The target was the NTF2-related export protein from the melanogaster group.

Target sequence: MESAIKMNQNFESIGKTFVGQYYTRFDDPAKQNTLEELYSDTESLMTFDGHQILGGKKILEKIKSLQFKKINREISSVDSQPSLDGAVMVHVVGRLQCDKNPSIAFSQVFLLKPSKNTFYVVHDIFRIVPQSRD

Starting minibinder sequence: MSEREEKKELMREVAKDLTPFAVKVVRKIREGDEGEDLFKDIENLQFAMKIFLYGLKRMLPEEESKEILKFLREQVEKELQ

Co-folded model of the target and the binder:
Amino acid sequence: MESAIKMNQNFESIGKTFVGQYYTRFDDPAKQNTLEELYSDTESLMTFDGHQILGGKKILEKIKSLQFKKINREISSVDSQPSLDGAVMVHVVGRLQCDKNPSIAFSQVFLLKPSKNTFYVVHDIFRIVPQSRD
Amino acid sequence: MSEREEKKELMREVAKDLTPFAVKVVRKIREGDEGEDLFKDIENLQFAMKIFLYGLKRMLPEEESKEILKFLREQVEKELQ
Repeated sequence: MESAIKMNQNFESIGKTFVGQYYTRFDDPAKQNTLEELYSDTESLMTFDGHQILGGKKILEKIKSLQFKKINREISSVDSQPSLDGAVMVHVVGRLQCDKNPSIAFSQVFLLKPSKNTFYVVHDIFRIVPQSRD
Repeated sequence: MSEREEKKELMREVAKDLTPFAVKVVRKIREGDEGEDLFKDIENLQFAMKIFLYGLKRMLPEEESKEILKFLREQVEKELQ
């Protein structure tokens, strides 16, 4: 890529590191409050199973309102791609088990925007994917 | 306890966890709440119910799933008294 279109050369490691951090915080109710700092209160948009939430404070409120007591997660794949201006797109596929339900497939996409020496989530798209033949 | 009985007991526990979500929505409707907070509660109930129904389909035959749905109804009715 030309220098005028700045692409992040470390997109794979950035994506993997972020996914590990994000789900460590998400999957532990005692750590969920620390997710707010990964979002922007003015720019971050989450689509949660088809419902849109704008702003980090509102996004954290949504996550906490789900009242998960125990989450077990298995990541099947993490795909990362560089985007314009140093951003990184991350696509996660896996399974999650909420409380005592059987595990269910999920898909999640993050668009990570750089800020100083770290990244924050500008877009977050999450969907559970129930499979009829499972 | 058999594997089938263990699955049924687990789904009863899930139904108990789902109960507050349902009660919260019903109470707001009875109070005439039509605001944004009601819609947010309905969305959360929708998500929780989606996972619960998937669990019933995967773990229990239809007749036992109906028993769990009846149990959920009874739990909600009890909390609304």

Every structure and binding outcome described here was predicted by computation, and none was measured.

## Candidate 1: M59E

M59E replaced the binder's Met59, a helix 2 residue that rested against the target's Pro102. Binding of this variant was predicted to be on par with that of the starting design, which remained the current lead. Glu59 lay against the same proline, suggesting that this contact did not require a hydrophobic side chain.

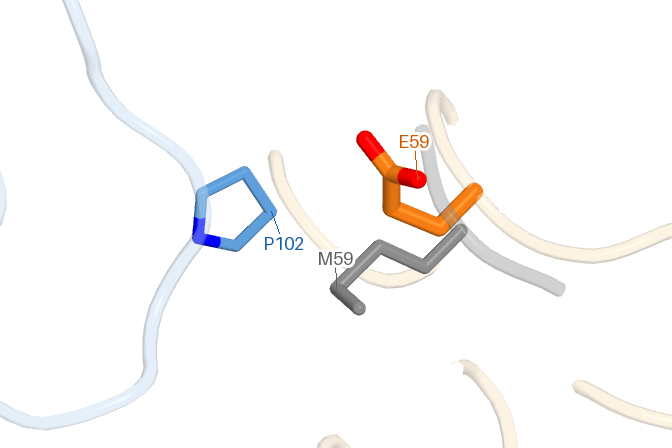
M59E beside the target's Pro102, with the old side chain in gray, the new one in orange and target residues in blue. The close-ups each come from a single predicted structure, whose polar contacts are dashed; some don't hold up in repeat predictions, and the text doesn't count them.

## Candidate 2: I51L and Y54H

Both edits fell in the binder's helix 2, where Ile51 touched the target's Asn101 and Ile128, and Tyr54 touched its Ile104 and Pro130. Predicted recognition of the target improved, and this candidate became the current lead.

Leu51 settled against the target's Cys98, Asn101 and Ile104. His54 kept the Ile104 contact and hydrogen-bonded to the backbone of the target's Ser103. Leucine's different branching and histidine's smaller, polar ring may both have suited this stretch, though their contributions were not separated.

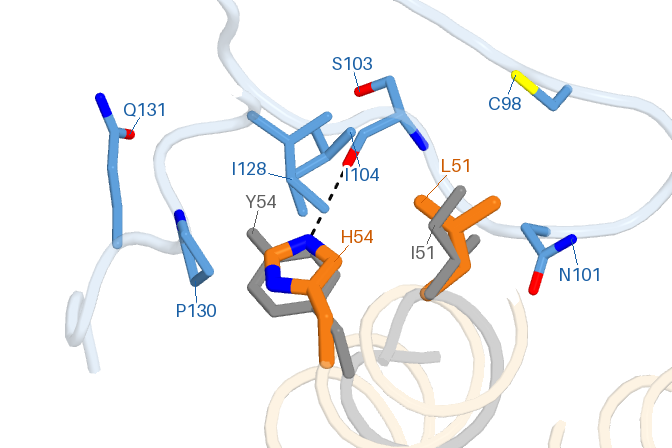
I51L and Y54H among the target's Cys98, Asn101, Ser103, Ile104, Ile128 and Pro130.

## Candidate 3: F47L and H54Y

F47L changed the helix 2 phenylalanine that nestled among the target's Phe48, Asp49, Phe68, Phe126 and Ile128. H54Y restored tyrosine where histidine had bonded to the target's Ser103 and touched its Ile104. The prediction flagged this pair as probably far looser than the current lead, and it was dropped.

Leu47 reached only the target's Phe48 and Phe68. Tyr54 touched the target's Ile104, Pro130 and Gln131 but made no bond to Ser103. A less well filled hydrophobic patch and the missing hydrogen bond could each have contributed.

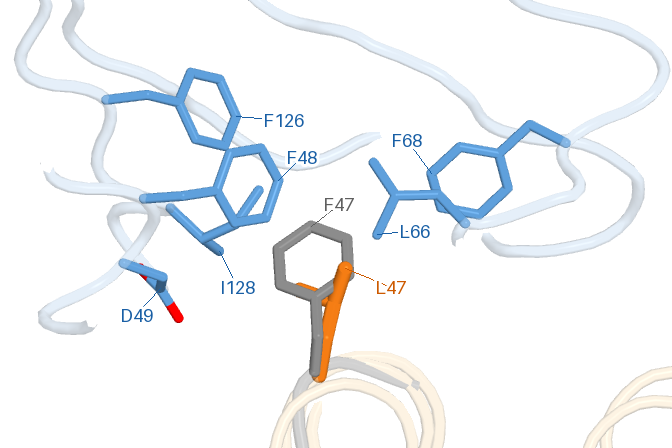
F47L with the target's Phe48, Asp49, Phe68, Phe126 and Ile128.

## Candidate 4: F47L

Here F47L was made alone, again removing the binder's ring from the target's largely aromatic patch. According to the prediction, it made the binder worse at holding the target, so Phe47 stayed.

Leucine again lost the target's Asp49, Phe126 and Ile128, and new salt bridges from the binder's Lys40 and Glu43 did not compensate. It was probably too small for the site. The penalty was milder than in candidate 3, which implied that histidine served better than tyrosine at binder position 54.

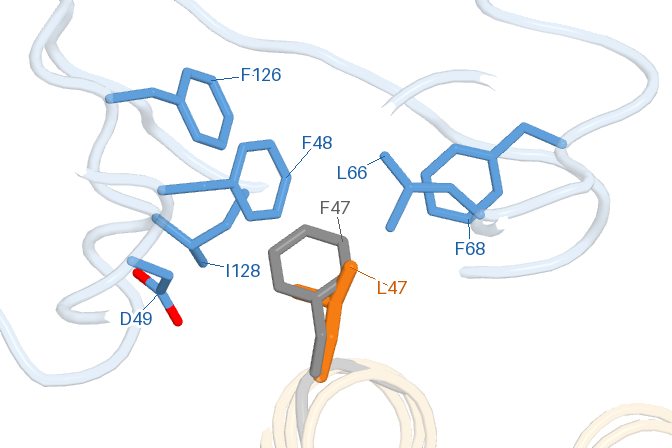
The single edit F47L near the target's Phe48, Leu66, Phe68, Phe126 and Ile128.

## Candidate 5: E13I and E43H

E13I removed a salt bridge between the binder's helix 1 and the target's Lys100. E43H replaced a helix 2 glutamate that touched and hydrogen-bonded to the target's His51. This variant was expected to bind about as tightly as the current lead, and neither edit was kept.

Ile13 leaned on the target's Lys100 and His43 on its His51, while the binder's Gln46 lost its own bond to His51. Simple contact seemed enough at these spots, unless opposing effects had canceled out.

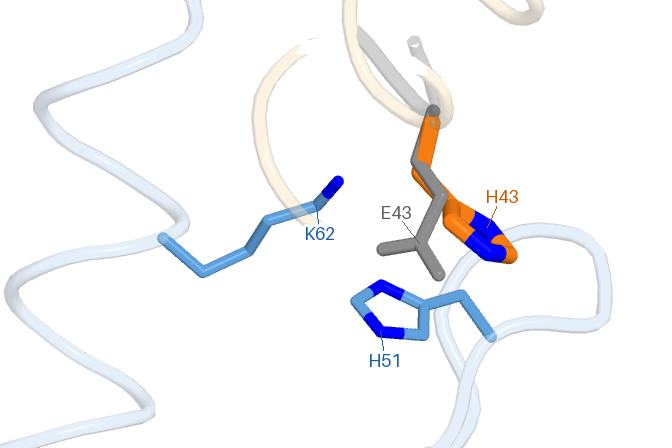
E43H beside the target's His51 and Lys62.

## Candidate 6: L10T and N44Q

The binder's Leu10, in helix 1, only grazed the target's Lys100, while Asn44, in helix 2, hydrogen-bonded to the target's helical Lys62 and Ser65. Carrying L10T and N44Q, the binder underperformed the current lead by a wide margin in predicted binding and was set aside.

Thr10 remained just as marginal, and Gln44 traded the earlier bonds for one to the backbone of the target's Ser65. The longer amide may have been out of register with its partners, although threonine, a poorer helix former than leucine, could have shared the blame.

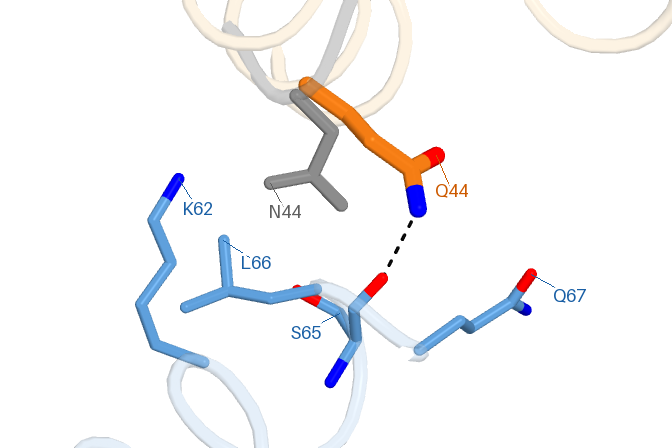
N44Q near the target's Lys62, Ser65, Leu66 and Gln67.

## Candidate 7: R58T

R58T shortened a helix 2 arginine that hydrogen-bonded to the target's Ser103 but also sat near the like charge of its Arg95. This variant's modelled binding was level with that of the current lead, so Arg58 stayed. Thr58 merely brushed the target's Pro102. Relief from repulsion may have offset the lost bonds, or the position may have mattered little.

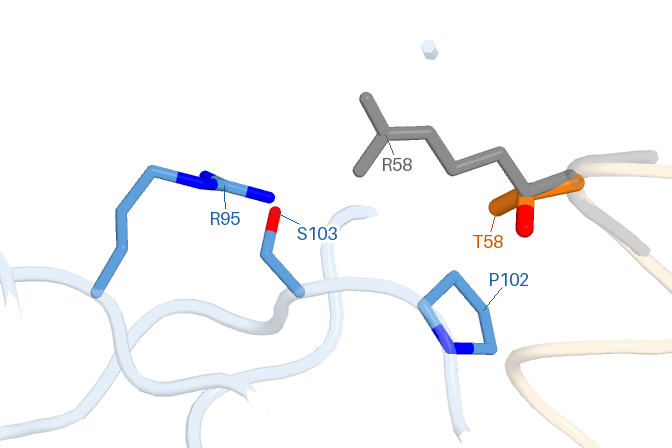
R58T with the target's Arg95, Pro102 and Ser103.

## Candidate 8: H54M and R58L

H54M and R58L put hydrophobic side chains in place of both binder residues that bonded to the target's Ser103, the first of which also touched Ile104. Predicted recognition was far poorer than in the current lead, and the pair was discarded.

No reliable bound arrangement emerged, so new contacts could not be assigned. Neither replacement could form side-chain hydrogen bonds like the old ones. Since threonine had been tolerated at position 58, losing His54 was the likelier cause, but neither edit was tested alone.

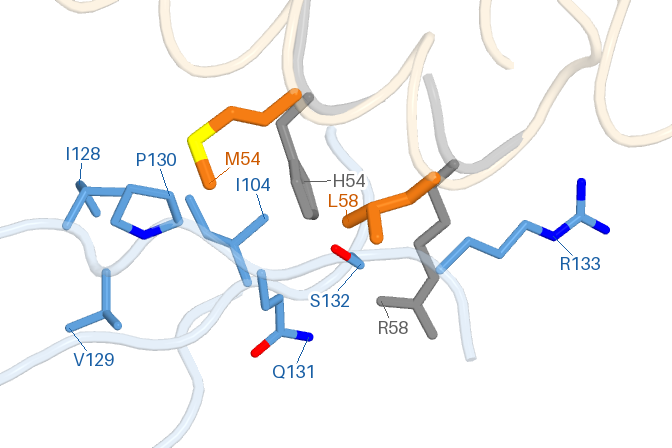
H54M and R58L near the target's Ile104 and its stretch from Ile128 to Arg133.

## Candidate 9: A48R

A48R lengthened a helix 2 alanine that had no consistent contact with the target. The prediction marked it as probably much tighter than the current lead, which it replaced.

Arg48 hydrogen-bonded to the backbone of the target's Leu66 and lay along its Phe68. Arginine probably suited this junction of helix and loop because its long stem could cover a ring while its tip reached a backbone carbonyl. Elsewhere, the binder's Lys40 paired with the target's Glu61, Leu51 reached Phe68, and Leu10 closed on Lys100.

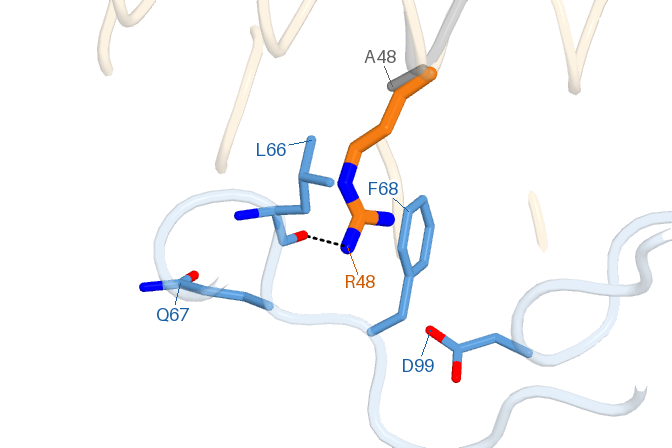
A48R with the target's Leu66, Gln67, Phe68 and Asp99.

## Candidate 10: Q46N and F47H

Q46N shortened the binder's glutamine that bonded to the target's His51, and F47H changed the neighboring ring in the target's aromatic patch. Together they were predicted to make the binder much worse at holding the target, and neither was retained.

Asn46 had no lasting partner. His47 bonded to the target's Asp49 and kept Phe48, Phe68 and Ile128, but lost Phe126. Because the Gln46 bond had vanished without evident cost in candidate 5, the smaller, polar ring in hydrophobic surroundings seemed the more likely problem.

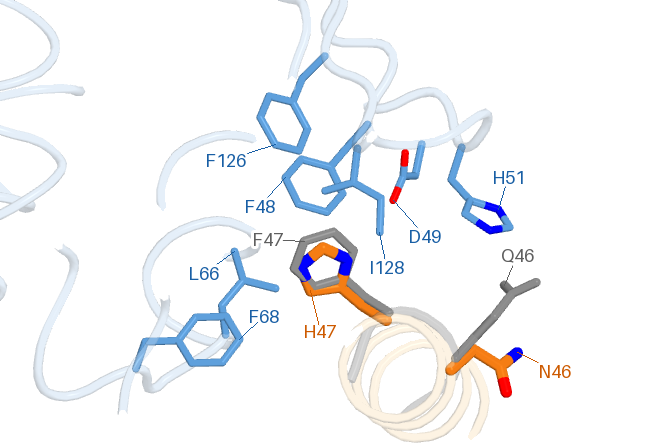
Q46N and F47H among the target's Phe48, Asp49, His51, Phe68, Phe126 and Ile128.

## Candidate 11: G55A

G55A added a methyl group to the binder's Gly55, which lay in helix 2 in faint contact with the target's Pro102. This variant was expected to bind far more weakly than the current lead, so glycine stayed.

Ala55 pressed against the proline, and the binder's His54 lost its bond to the target's Ser103 backbone. Alanine normally favors a helix, but here even a methyl apparently kept the target's loop from approaching as before.

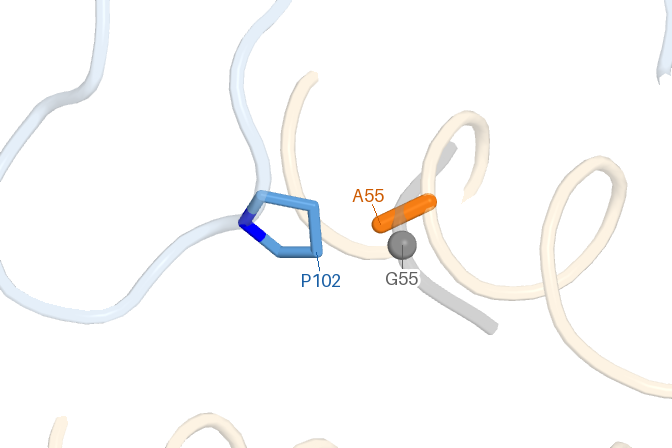
G55A beside the target's Pro102.

## Candidate 12: F21E and N44I

The binder's Phe21, in helix 1, rested on the target's Gln67, and Asn44 bonded to the target's Lys62 and Ser65. With F21E and N44I, the binder fell far short of the current lead in computed binding and was not carried forward.

Glu21 scarcely reached the target's Gln67, while Ile44 touched Ser65 with none of the former hydrogen bonds. The loss of either the broad ring or the polar network could have explained the result.

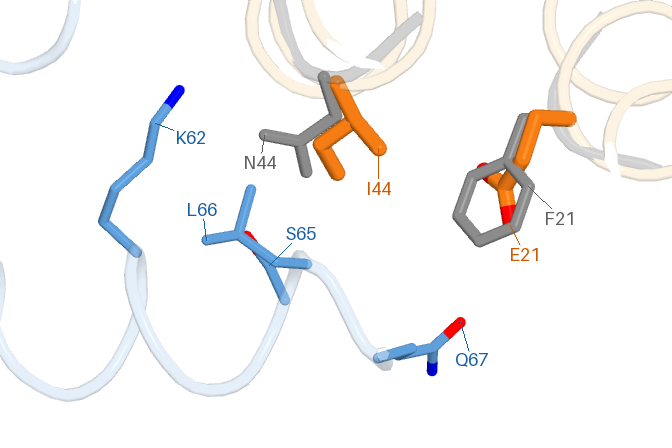
F21E and N44I near the target's Lys62, Ser65, Leu66 and Gln67.

## Candidate 13: F47W and L51V

F47W enlarged the binder's ring in the target's aromatic patch. L51V shrank the leucine that touched the target's Phe68, Cys98, Asn101 and Ile104. Binding of this variant was predicted to be far weaker than that of the current lead, which was kept.

Trp47 spread to the target's Leu66 and Cys98 but left Asp49, and Val51 retained only Asn101. The binder's Asn44 also lost its bond to the target's Lys62. Valine may have left a gap, or tryptophan may have shifted the helix.

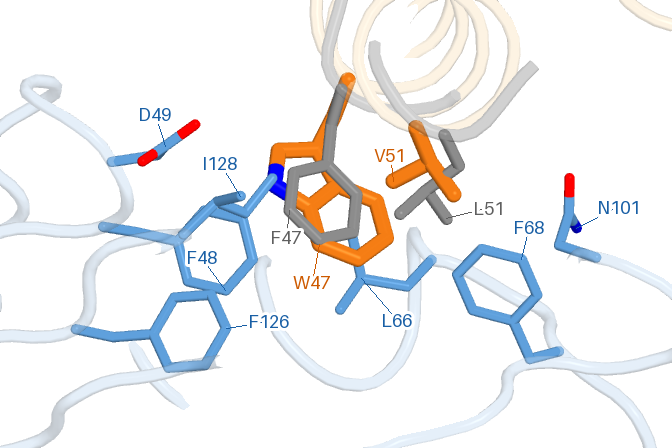
F47W and L51V among the target's Phe48, Leu66, Phe68, Asn101, Phe126 and Ile128.

## Candidate 14: E43S and N44W

E43S and N44W altered adjacent binder residues, one touching the target's His51 and the other bonded to its Lys62 and Ser65. Modelled recognition was much poorer than in the current lead, and both edits were dropped.

Ser43 kept the target's His51 and bonded to Lys62. Trp44 lay over the target's Lys62 and Ser65 but bonded only to the serine. All three replacements of Asn44 had lost its Lys62 bond and fared badly, pointing to a preference for a compact amide, although each came with a second edit.

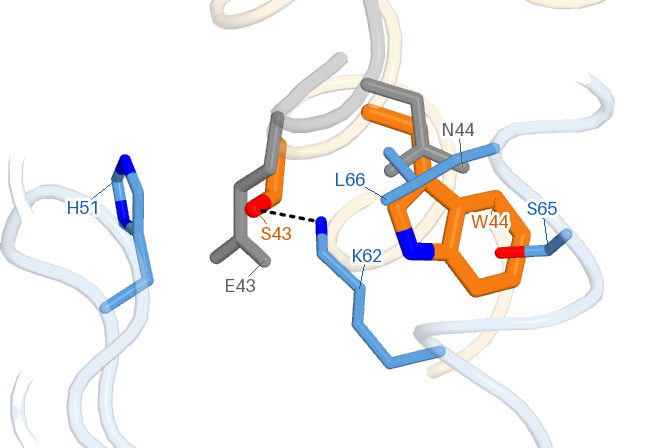
E43S and N44W with the target's His51, Lys62, Ser65 and Leu66.

## Candidate 15: R48Y and H54Y

R48Y replaced the binder's arginine at the target's Leu66 and Phe68, and H54Y replaced its histidine at the target's Ser103 and Ile104. The pair was flagged in prediction as probably looser than the current lead and was not adopted.

Tyr48 preserved both the backbone bond and the ring contact, though the binder's Leu51 slipped off the target's Phe68. Tyr54 touched the target's Ile104 and Pro130 and bonded to Asp134 instead of Ser103. This fit the earlier preference for His54, without clearing Tyr48.

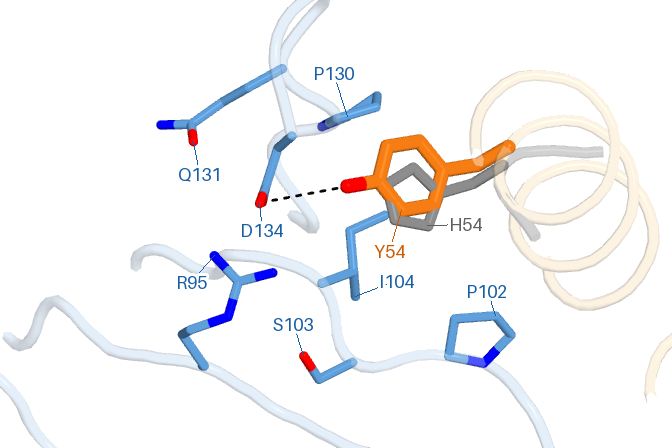
H54Y near the target's Ser103, Ile104, Pro130 and Asp134.

## Candidate 16: E43H and R58N

E43H changed the binder's glutamate against the target's His51, and R58N changed its arginine near the target's Ser103 and Arg95. According to the prediction, they left the binder about as good at holding the target, and the current lead stood.

His43 bonded to the target's His51, while Asn58 turned to the backbone of the target's Arg133 and Asp134. Those residues end the chain and may have been too mobile to offer much of an anchor.

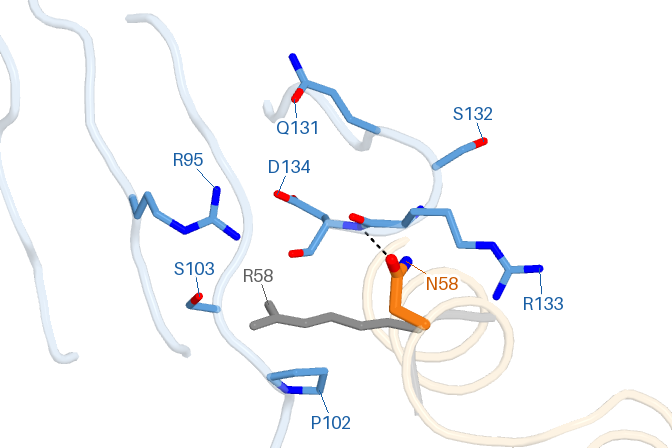
R58N with the target's Arg95, Ser103, Arg133 and Asp134.

## Candidate 17: L10Q and E43Q

L10Q and E43Q put glutamines where the binder's Leu10 touched the target's Lys100 and its Glu43 touched the target's His51. This variant was expected to bind more tightly than the current lead and took its place.

Gln10 hydrogen-bonded to the backbone of the target's Lys100. Gln43 stayed against the target's His51, while the binder's Gln46 lost its bond there. The new backbone bond was a plausible source of the gain, but a benefit from neutralizing position 43 could not be excluded.

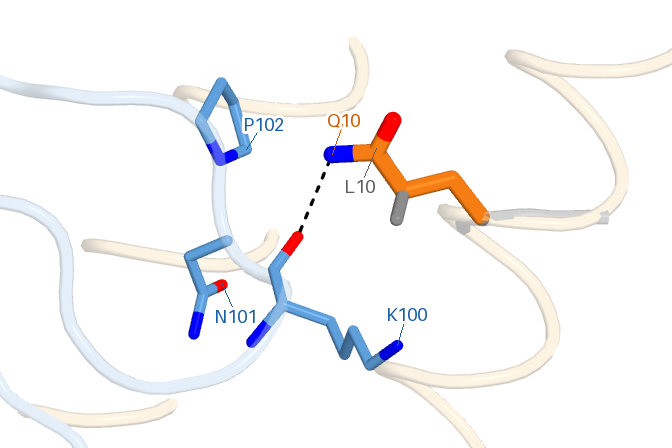
L10Q beside the target's Lys100, Asn101 and Pro102.

## The final design and the target's preferences

Candidate 17 was the best design overall, carrying L10Q, E43Q, A48R, I51L and Y54H. It had a confidently modelled interface and was predicted to bind far better than the starting design.

Final sequence: MSEREEKKEQMREVAKDLTPFAVKVVRKIREGDEGEDLFKDIQNLQFRMKLFLHGLKRMLPEEESKEILKFLREQVEKELQ

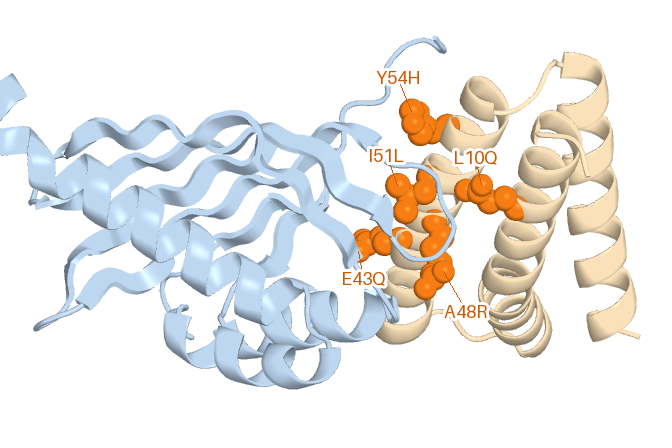
The whole final complex, with the target in pale blue, the binder in pale orange and side chains that differ from the start as orange spheres.

The predictions favored an interface carried mainly by the binder's helix 2. Single edits gave the clearest evidence: phenylalanine at position 47 to fill the target's aromatic patch, arginine at 48 to span the target's Phe68 and nearby backbone, and glycine at 55 to leave room for the target's Pro102.

Paired edits suggested leucine at binder position 51 for its hydrophobic reach, and compact hydrogen-bonding side chains on either side: Asn44 for the target's Lys62 and Ser65, and His54 for its Ser103 backbone. In helix 1, they supported a glutamine at 10 that could reach the target's Lys100 backbone and, less certainly, keeping Phe21. Binder positions 13, 43, 58 and 59 appeared more tolerant.

The predictions argued against a smaller or polar residue at 47, even a methyl group at 55, and bulkier or hydrophobic replacements at 44 and 54. Extra contacts did not help on their own, and the favored designs added bonds to the target's backbone while keeping the hydrophobic center filled.